# Side-chain swaps in a nanobody designed against Cas2

The target was the CRISPR-associated endoribonuclease Cas2, and the binder was a nanobody (VHH).

Target sequence: MYLIVVYDVDVSRVNSVRKTLRQFLNWIQNSVFEGELAESDFLELKDRLKKITKGEDSIIFFKFKAKYSFEKIIVGKDKSPVDNLI

Starting nanobody: QVQLVESGGGLVQAGDSLRLSCAASGRTFSIQVMAWFRQAPGKEREFVAAIIWSVGLAYYADSVRGRFTISKDNAKNTVNLRMNSLKSEDTAIYYCAARVSSTVTYIPDPSSFDYWGQGTQVTVSS

Predicted structure:
Amino acid sequence: MYLIVVYDVDVSRVNSVRKTLRQFLNWIQNSVFEGELAESDFLELKDRLKKITKGEDSIIFFKFKAKYSFEKIIVGKDKSPVDNLI
Amino acid sequence: QVQLVESGGGLVQAGDSLRLSCAASGRTFSIQVMAWFRQAPGKEREFVAAIIWSVGLAYYADSVRGRFTISKDNAKNTVNLRMNSLKSEDTAIYYCAARVSSTVTYIPDPSSFDYWGQGTQVTVSS
């Protein structure tokens, strides 16, 4: 499956969340990671993130079928192209 | 509860541009994703474009990538779809959709979306 992960995490925990996400996914911009994962890796990622976050933190997973083409457009300018994932 | 109202549909010529708008009202602070889907006669509703609300990140179906642009206006809780270089195959009813309160969402899947507008007709003639 293909994932986009968006997080809003307290500054005291953000480095741990980013380090965990880096083990599974690729950074594309502030508070956003992306990549392809098997279901078992997705479940492991969710479990590890639950262990290092608190109820005030937000982590949201947007799932896509593999091989969806993306053209990332933030209003105005393309900040981080996703050319290898399309 | 969220209500969605599309506008901006109409009849245009191939090669023309058109701008659709979707106004959201109600409990709009809970919106995580807004998307456009379309349905041509006799076909399944298909994904067109989506925007992740908190970060403004946009995604497009291959058939519209490079021609359509989705954008948002936070102050008005409005999503726009600018459609350039329109083709006859773009003829459809265009639907606005919203996803609220979820930790996991399948974006291209219509069943992932909680709220839908009534649709606006776009007709592209040659």

The site centred on a target β-strand running through Ile60, Phe61, Phe62, Lys63 and Phe64. The nanobody's third complementarity-determining region (CDR3) paired with this strand through backbone hydrogen bonds. CDR2 and the adjoining framework covered target Ile4, Val6 and Val32, along with the stretch from Ser69 to Ile73. Numbering is sequential along each chain and follows no antibody scheme.

All structures were computed, and every verdict on binding is a prediction from scoring a modelled interface, not a measurement. Each step altered the best design so far, called the reference, and was compared with it.

## 1. Ala58Ile

Ala58 in CDR2, which rested against target Ile73, was swapped for isoleucine. The variant was about level with the reference by the score and was not kept. Its placement on the target was uncertain, so the new side chain's contacts could not be assigned.

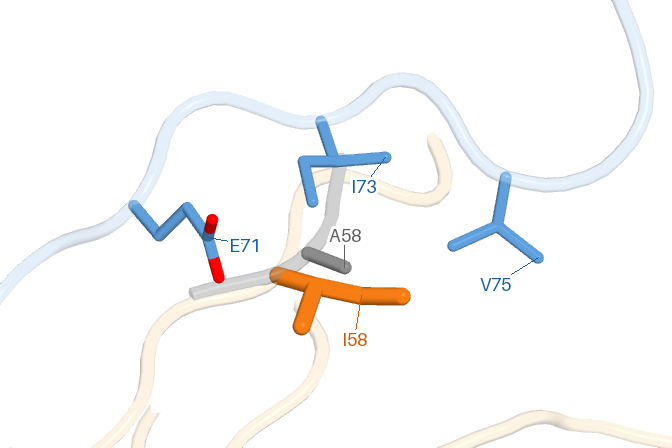
Ala58Ile is shown near target Glu71, Ile73 and Val75, with the old side chain gray, the new one orange and target residues blue. Throughout, dashed lines are the polar contacts of just the one model drawn; the text follows the consensus of the predictions, so the two can differ.

## 2. Gln32Tyr and Tyr106Phe

Gln32 in CDR1, which touched target Ile60, became tyrosine, while Tyr106 in CDR3, which lay against target Lys63 and Phe64, became phenylalanine. Together the swaps were expected to hurt binding, and both were dropped. One added an aromatic ring and the other removed a hydroxyl, but no reliable complex emerged and neither could be blamed alone.

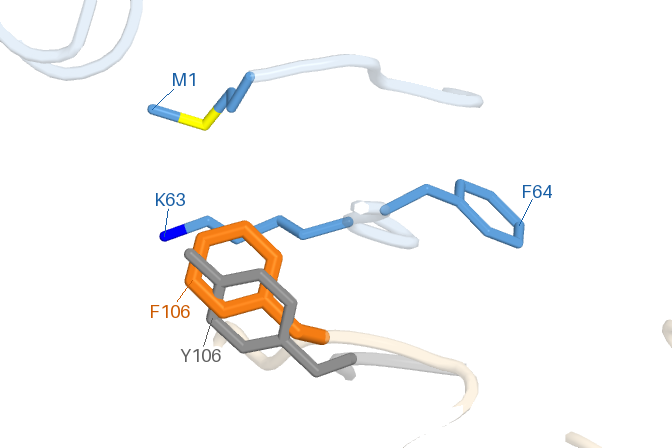
Tyr106Phe is overlaid on the earlier pose, beside target Met1, Lys63 and Phe64.

## 3. Val55Ile and Ile107Val

Val55 in CDR2, which contacted target Val6 and Val32, was lengthened to isoleucine. Ile107 in CDR3, which sat against target Phe62 and Phe64 and shared a backbone hydrogen bond with Lys63, was shortened to valine. This variant was superior by the score and became the reference.

Binder Val107 preserved the contacts at its position, while Ile55 touched only target Val32. Binder Gln32 gained target Phe62, and binder Leu57 exchanged target Lys72 for Ile4 and Ile73. The hydrophobic surfaces may have fitted together more closely, although the contribution of each swap was not isolated.

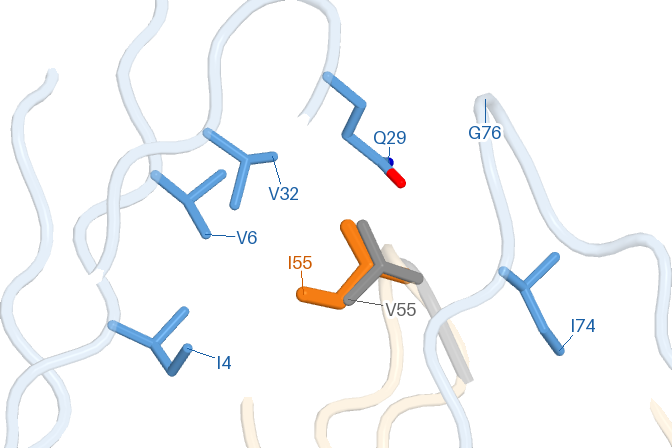
Val55Ile is shown near target Ile4, Val6, Gln29 and Val32, with the earlier binder overlaid on the variant's pose.

## 4. Tyr59Arg

In the reference, Tyr59 of CDR2 nestled against target Phe64, Ser69 and Phe70 and hydrogen-bonded to the backbone of target Lys65. Arginine in its place was far inferior by the score and was rejected. The model could not settle on a binding arrangement. A flexible, charged side chain was probably a poor substitute for a ring between phenylalanines.

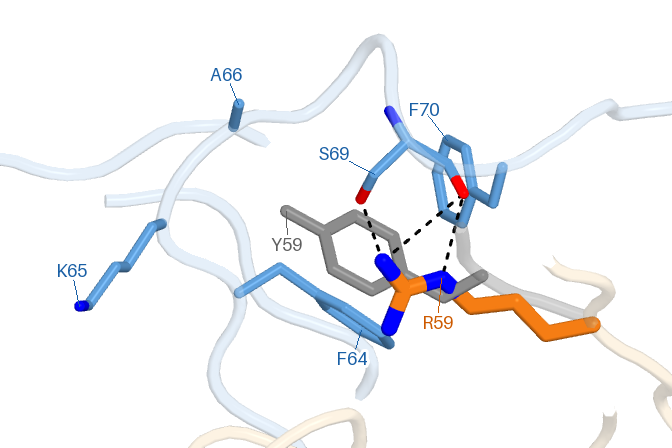
Tyr59Arg is shown among target Phe64, Lys65, Ala66, Ser69 and Phe70.

## 5. Tyr106Ile

Isoleucine replaced binder Tyr106, which contacted target Lys63 and Phe64. The swap was expected to hurt greatly, so the reference stood. No dependable structure was available to explain this, though a branched, wholly nonpolar side chain may have been ill suited to a position near target lysines.

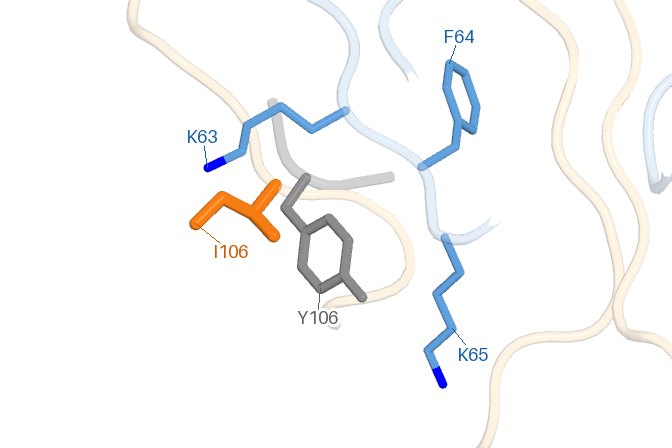
Tyr106Ile is overlaid on the earlier pose, beside target Lys63, Phe64 and Lys65.

## 6. Trp53Glu

Trp53 in CDR2 had no consistent contact with the target and was swapped for glutamate. The score was essentially unchanged, and tryptophan stayed. Glutamate likewise found no steady partner, although binder Ile52 lost contact with target Ile4. Tolerance of so large a chemical change suggested that this side chain lay outside the working interface.

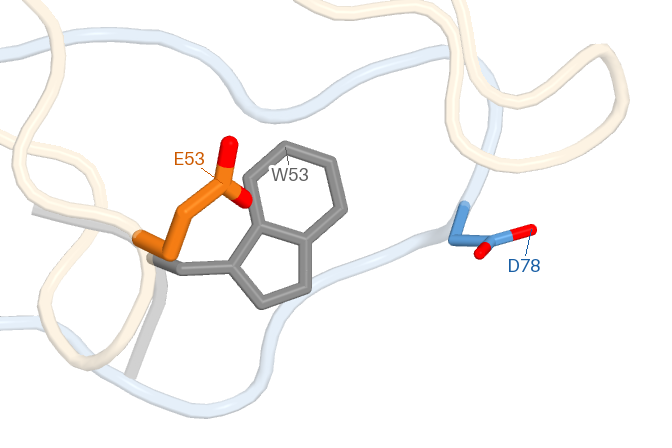
Trp53Glu is shown with target Asp78.

## 7. Tyr106Arg

Binder Tyr106, still lying against target Lys63 and Phe64, was changed to arginine. By the score the result was far inferior, and it was discarded. Its contacts could not be modelled with confidence, but a long, positive side chain may have been hard to accommodate near target Lys63 and Lys65.

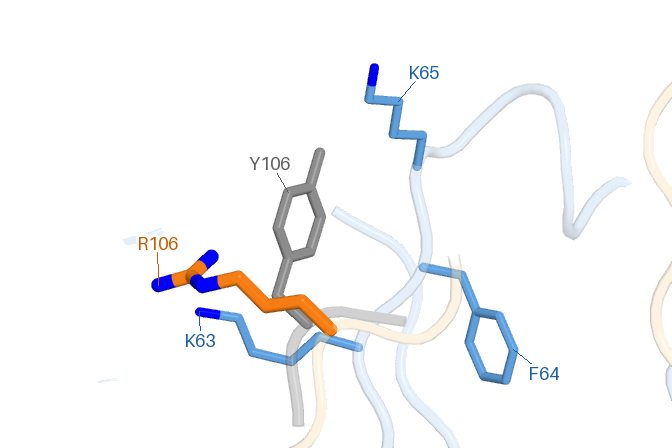
Tyr106Arg is shown beside target Lys63, Phe64 and Lys65.

## 8. Thr105Pro

Proline replaced Thr105 in CDR3, whose backbone hydrogen-bonded to the backbones of target Phe61 and Lys63. This swap was expected to hurt severely and was not adopted. No trustworthy pose resulted. Proline lacks an amide hydrogen and restricts the backbone, so it probably disrupted the pairing of the strands.

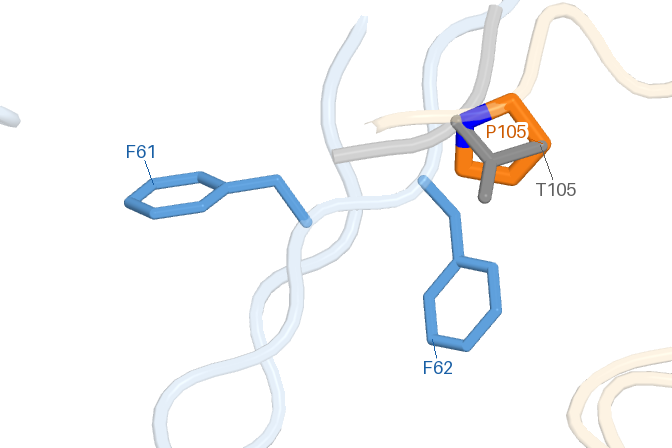
Thr105Pro is shown beside target Phe61 and Phe62.

## 9. Tyr106Asp

Aspartate was substituted for binder Tyr106, removing the ring that met target Lys63 and Phe64. The variant proved superior by the score and was carried forward as the reference.

Asp106 only grazed target Lys63, but binder Pro108 gained contact with target Phe64 and Lys65. A short, polar residue may have let this part of CDR3 settle closer. Attraction to the nearby lysines was also possible, but this step could not separate charge from size.

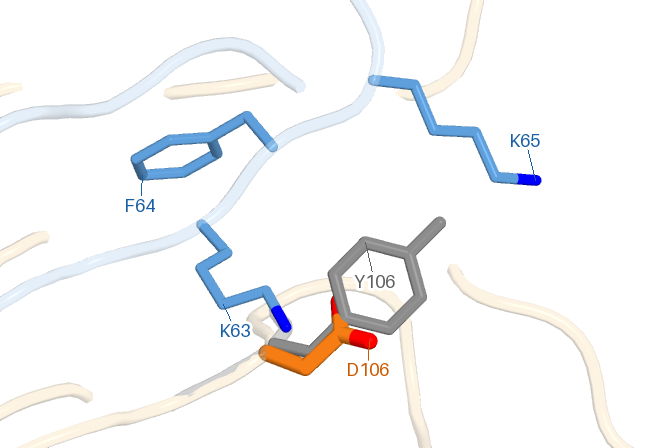
Tyr106Asp is shown beside target Lys63, Phe64 and Lys65.

## 10. Ser54His

Ser54 in CDR2, which lightly brushed target Val6, became histidine. The change was expected to hurt considerably, and serine was retained. The binding geometry was left unresolved, but the imidazole ring may have needed more room than the loop offered.

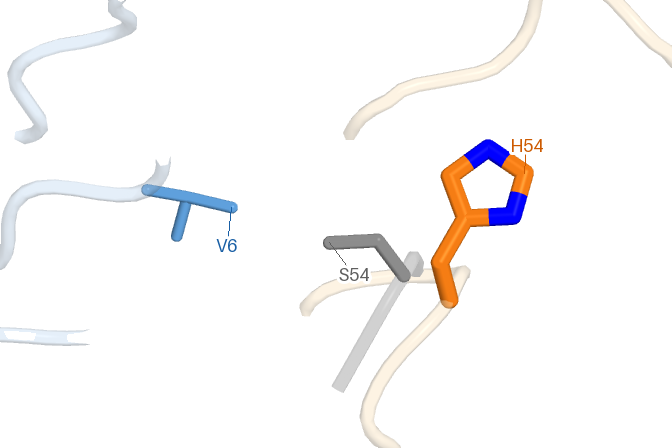
Ser54His is shown with target Val6.

## 11. Tyr59Ala

Binder Tyr59 now touched target Phe64, Ser69 and Phe70 and hydrogen-bonded to the backbones of target Lys65 and Ala66. Trimming it to alanine gave a design inferior by the score, which was set aside.

Ala59 still reached the phenylalanines but lost the other contacts. Binder Tyr60 and Asp62 also lost hydrogen bonds to target Ser69, and binder Ile52 parted from target Phe64. Together with the arginine result, this suggested that the tyrosine's ring and hydroxyl helped hold the surrounding region in place.

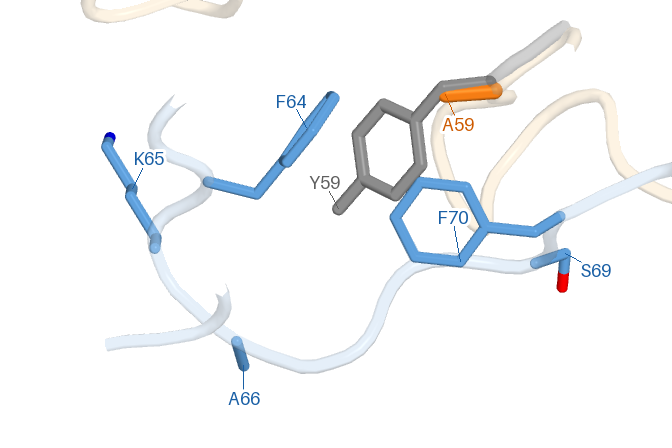
Tyr59Ala is shown among target Phe64, Lys65, Ala66, Ser69 and Phe70.

## 12. Ala58Ile

The swap from step 1 was made in the current reference, where binder Ala58 shared a backbone hydrogen bond with target Glu71. This time it was expected to hurt, and alanine remained.

Ile58 kept that bond and pressed against target Glu71 and Ile73. However, binder Tyr59 lost its hydrogen bond to target Lys65, binder Pro108 lost contact with the same lysine, and binder Arg65 left target Tyr68. The added bulk apparently gained local packing at the expense of the fit elsewhere.

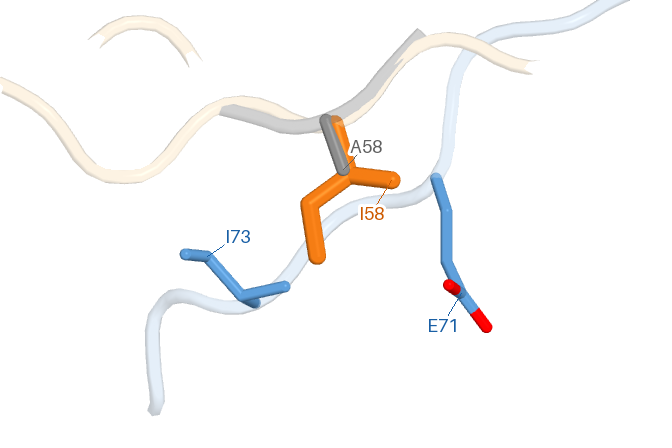
Ala58Ile is shown beside target Glu71 and Ile73.

## 13. Ala58Lys

Lysine was next placed at binder Ala58, the backbone partner of target Glu71. It was expected neither to help nor to hurt appreciably, and the reference was unchanged. Lys58 preserved the backbone bond, lay along that glutamate and formed a salt bridge with it. The cost of desolvating and ordering a flexible side chain may have offset the attraction.

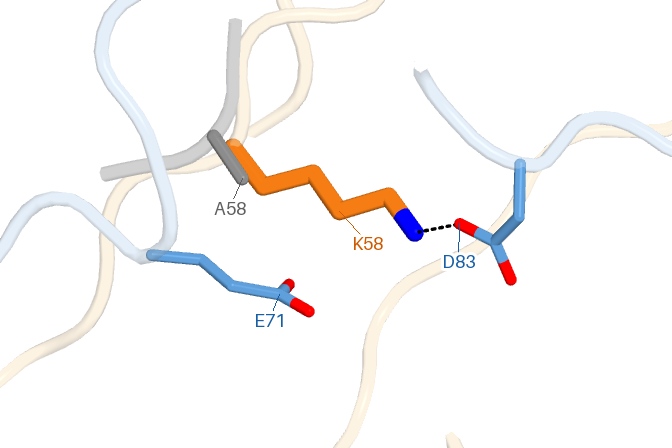
Ala58Lys is shown with target Glu71 and Asp83.

## 14. Pro108Tyr

Pro108 in CDR3, which rested on target Phe64 and Lys65, was swapped for tyrosine. The score marked this design as far inferior, and it was not kept.

Tyr108 touched those residues and target Lys63 as well, but the nanobody shifted. Binder Tyr59 gained target Tyr68 while losing its contact with target Ser69 and its hydrogen bond to Lys65. Binder Tyr60 lost its backbone pairing with target Ser69. The large ring, or the loss of proline's rigidity, probably displaced these contacts.

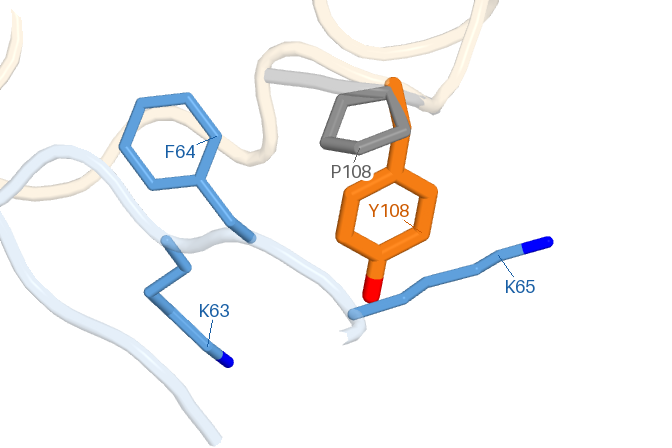
Pro108Tyr is shown beside target Lys63, Phe64 and Lys65.

## 15. Asp106Gln

Binder Asp106, in marginal contact with target Lys63, became the longer, neutral glutamine. This was expected to hurt substantially, so aspartate stayed.

Gln106 touched the lysine just as lightly. Elsewhere, binder Gln32 and Ile52 lost target Phe62 and Phe64, respectively, and binder Tyr59 lost its hydrogen bond to target Ala66. Either the extra length or the missing charge could have been responsible.

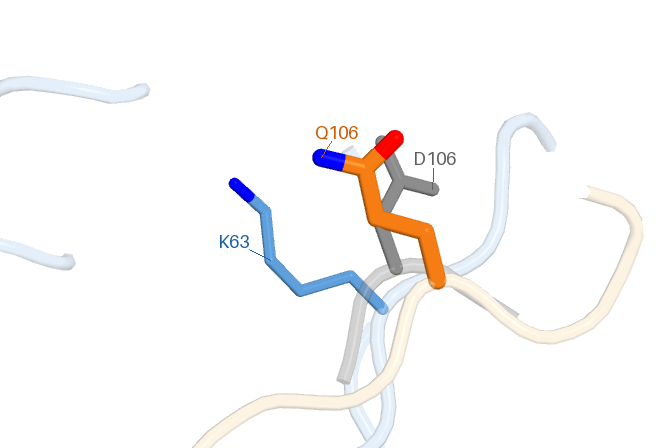
Asp106Gln is shown with target Lys63.

## 16. Asp106Asn

Asparagine, neutral but similar in size, replaced binder Asp106 at its glancing contact with target Lys63. The two designs were comparable by the score, and the reference kept aspartate.

Asn106 made the same faint contact, so negative charge appeared dispensable. Read alongside tyrosine, isoleucine, arginine and glutamine, the result pointed to a preference for a short, polar side chain, perhaps because it supported the shape of the loop.

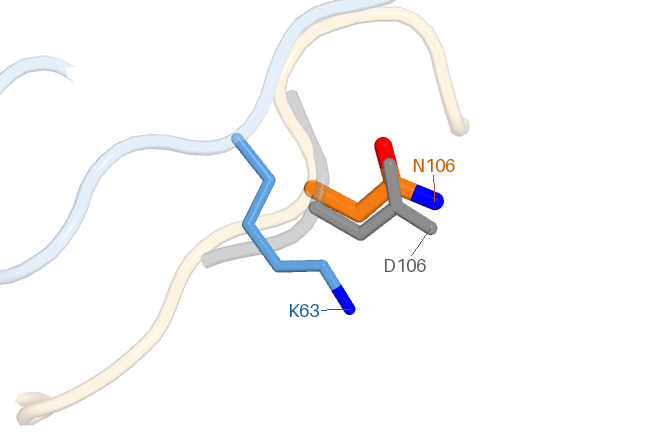
Asp106Asn is shown with target Lys63.

## 17. Thr105Phe

Binder Thr105, paired through its backbone with target Phe61 and Lys63, was changed to phenylalanine. The variant was far inferior by the score and was dropped.

Phe105 lay against target Ile60 and Phe62, but its backbone hydrogen bonds were gone. Binder Gln32 lost target Phe62, binder Ile52 lost target Phe64, and binder Tyr59 lost its bond to target Lys65. Accommodating the ring seemed to pry the strands apart.

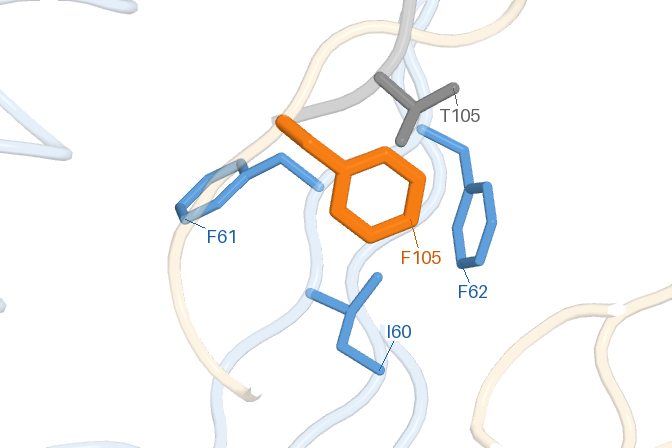
Thr105Phe is shown beside target Ile60, Phe61 and Phe62.

## 18. Thr105Tyr

Tyrosine then replaced binder Thr105, the backbone partner of target Phe61 and Lys63. It too was expected to hurt greatly and was rejected. Tyr105 contacted target Phe62 and retained the bond to Lys63, but not the bond to Phe61. Binder Gln32, Ile52 and Tyr59 suffered the same losses as in step 17, again suggesting that an aromatic ring was too bulky.

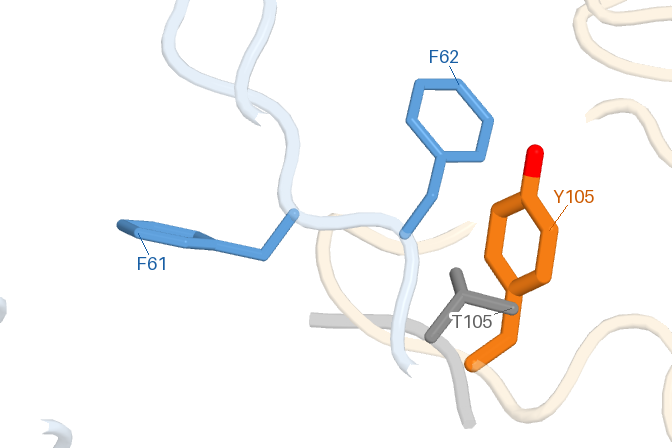
Thr105Tyr is shown beside target Phe61 and Phe62.

## 19. Thr105Ile

Binder Thr105, with its backbone bonds to target Phe61 and Lys63, was swapped for isoleucine. The swap was expected to help, and the variant became the reference.

Ile105 preserved the backbone pairing and added side-chain contact with target Phe62. Like threonine, isoleucine is β-branched and favors an extended strand. It probably supplied useful hydrophobic surface without the bulk of an aromatic ring or the backbone restrictions of proline.

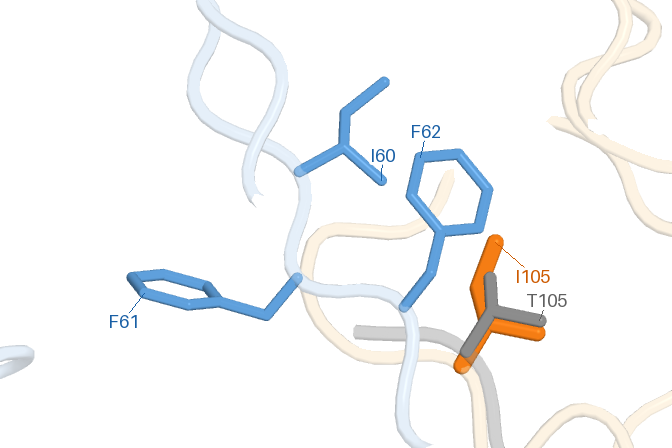
Thr105Ile is shown beside target Ile60, Phe61 and Phe62.

## The resulting design

The best design came from step 19 and carried Val55Ile, Thr105Ile, Tyr106Asp and Ile107Val. It was far superior to the starting nanobody by the score, although its interface was predicted with only moderate confidence.

Final nanobody: QVQLVESGGGLVQAGDSLRLSCAASGRTFSIQVMAWFRQAPGKEREFVAAIIWSIGLAYYADSVRGRFTISKDNAKNTVNLRMNSLKSEDTAIYYCAARVSSTVIDVPDPSSFDYWGQGTQVTVSS

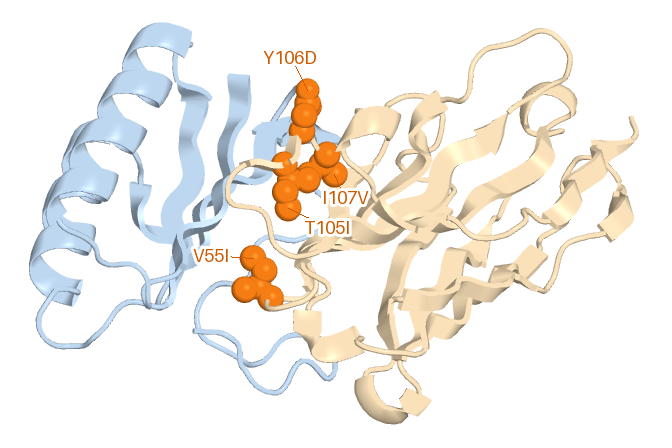
The whole final complex is shown with the target pale blue, the binder pale orange and the side chains that differ from the start as orange spheres.

## What this target wants from a binder

The predictions favored a CDR3 that paired with the target strand, with binder positions 103, 105 and 107 hydrogen-bonding to the backbone at target Phe61 and Lys63. β-branched aliphatic side chains suited this stretch: binder Val104 met target Phe42 and Phe61, Ile105 met target Phe62, and Val107 met target Phe62 and Phe64. Binder position 106 did best with aspartate or asparagine, and proline was preferred to tyrosine at 108.

In CDR2, the favored design covered the hydrophobic patch around target Ile4, Val6, Val32 and Ile73 with binder Ile52, Ile55 and Leu57, though the swaps at 55 and 107 were only assessed together. Binder Tyr59 appeared to be an anchor, combining aromatic packing with hydrogen bonds to the target backbone. Binder Gln32 and Val33 helped cover target Phe62, while framework Tyr60, Asp62 and Arg65 engaged the target surface formed by Tyr68, Ser69 and Glu71.

In the binder, the predictions disfavored proline or aromatic rings at 105, long or nonpolar side chains at 106, histidine at 54 and removal of Tyr59. Enlarging Ala58 offered no gain, even with a salt bridge. Overall, they favored added packing only where it left the strand pairing and the network around binder Tyr59 intact.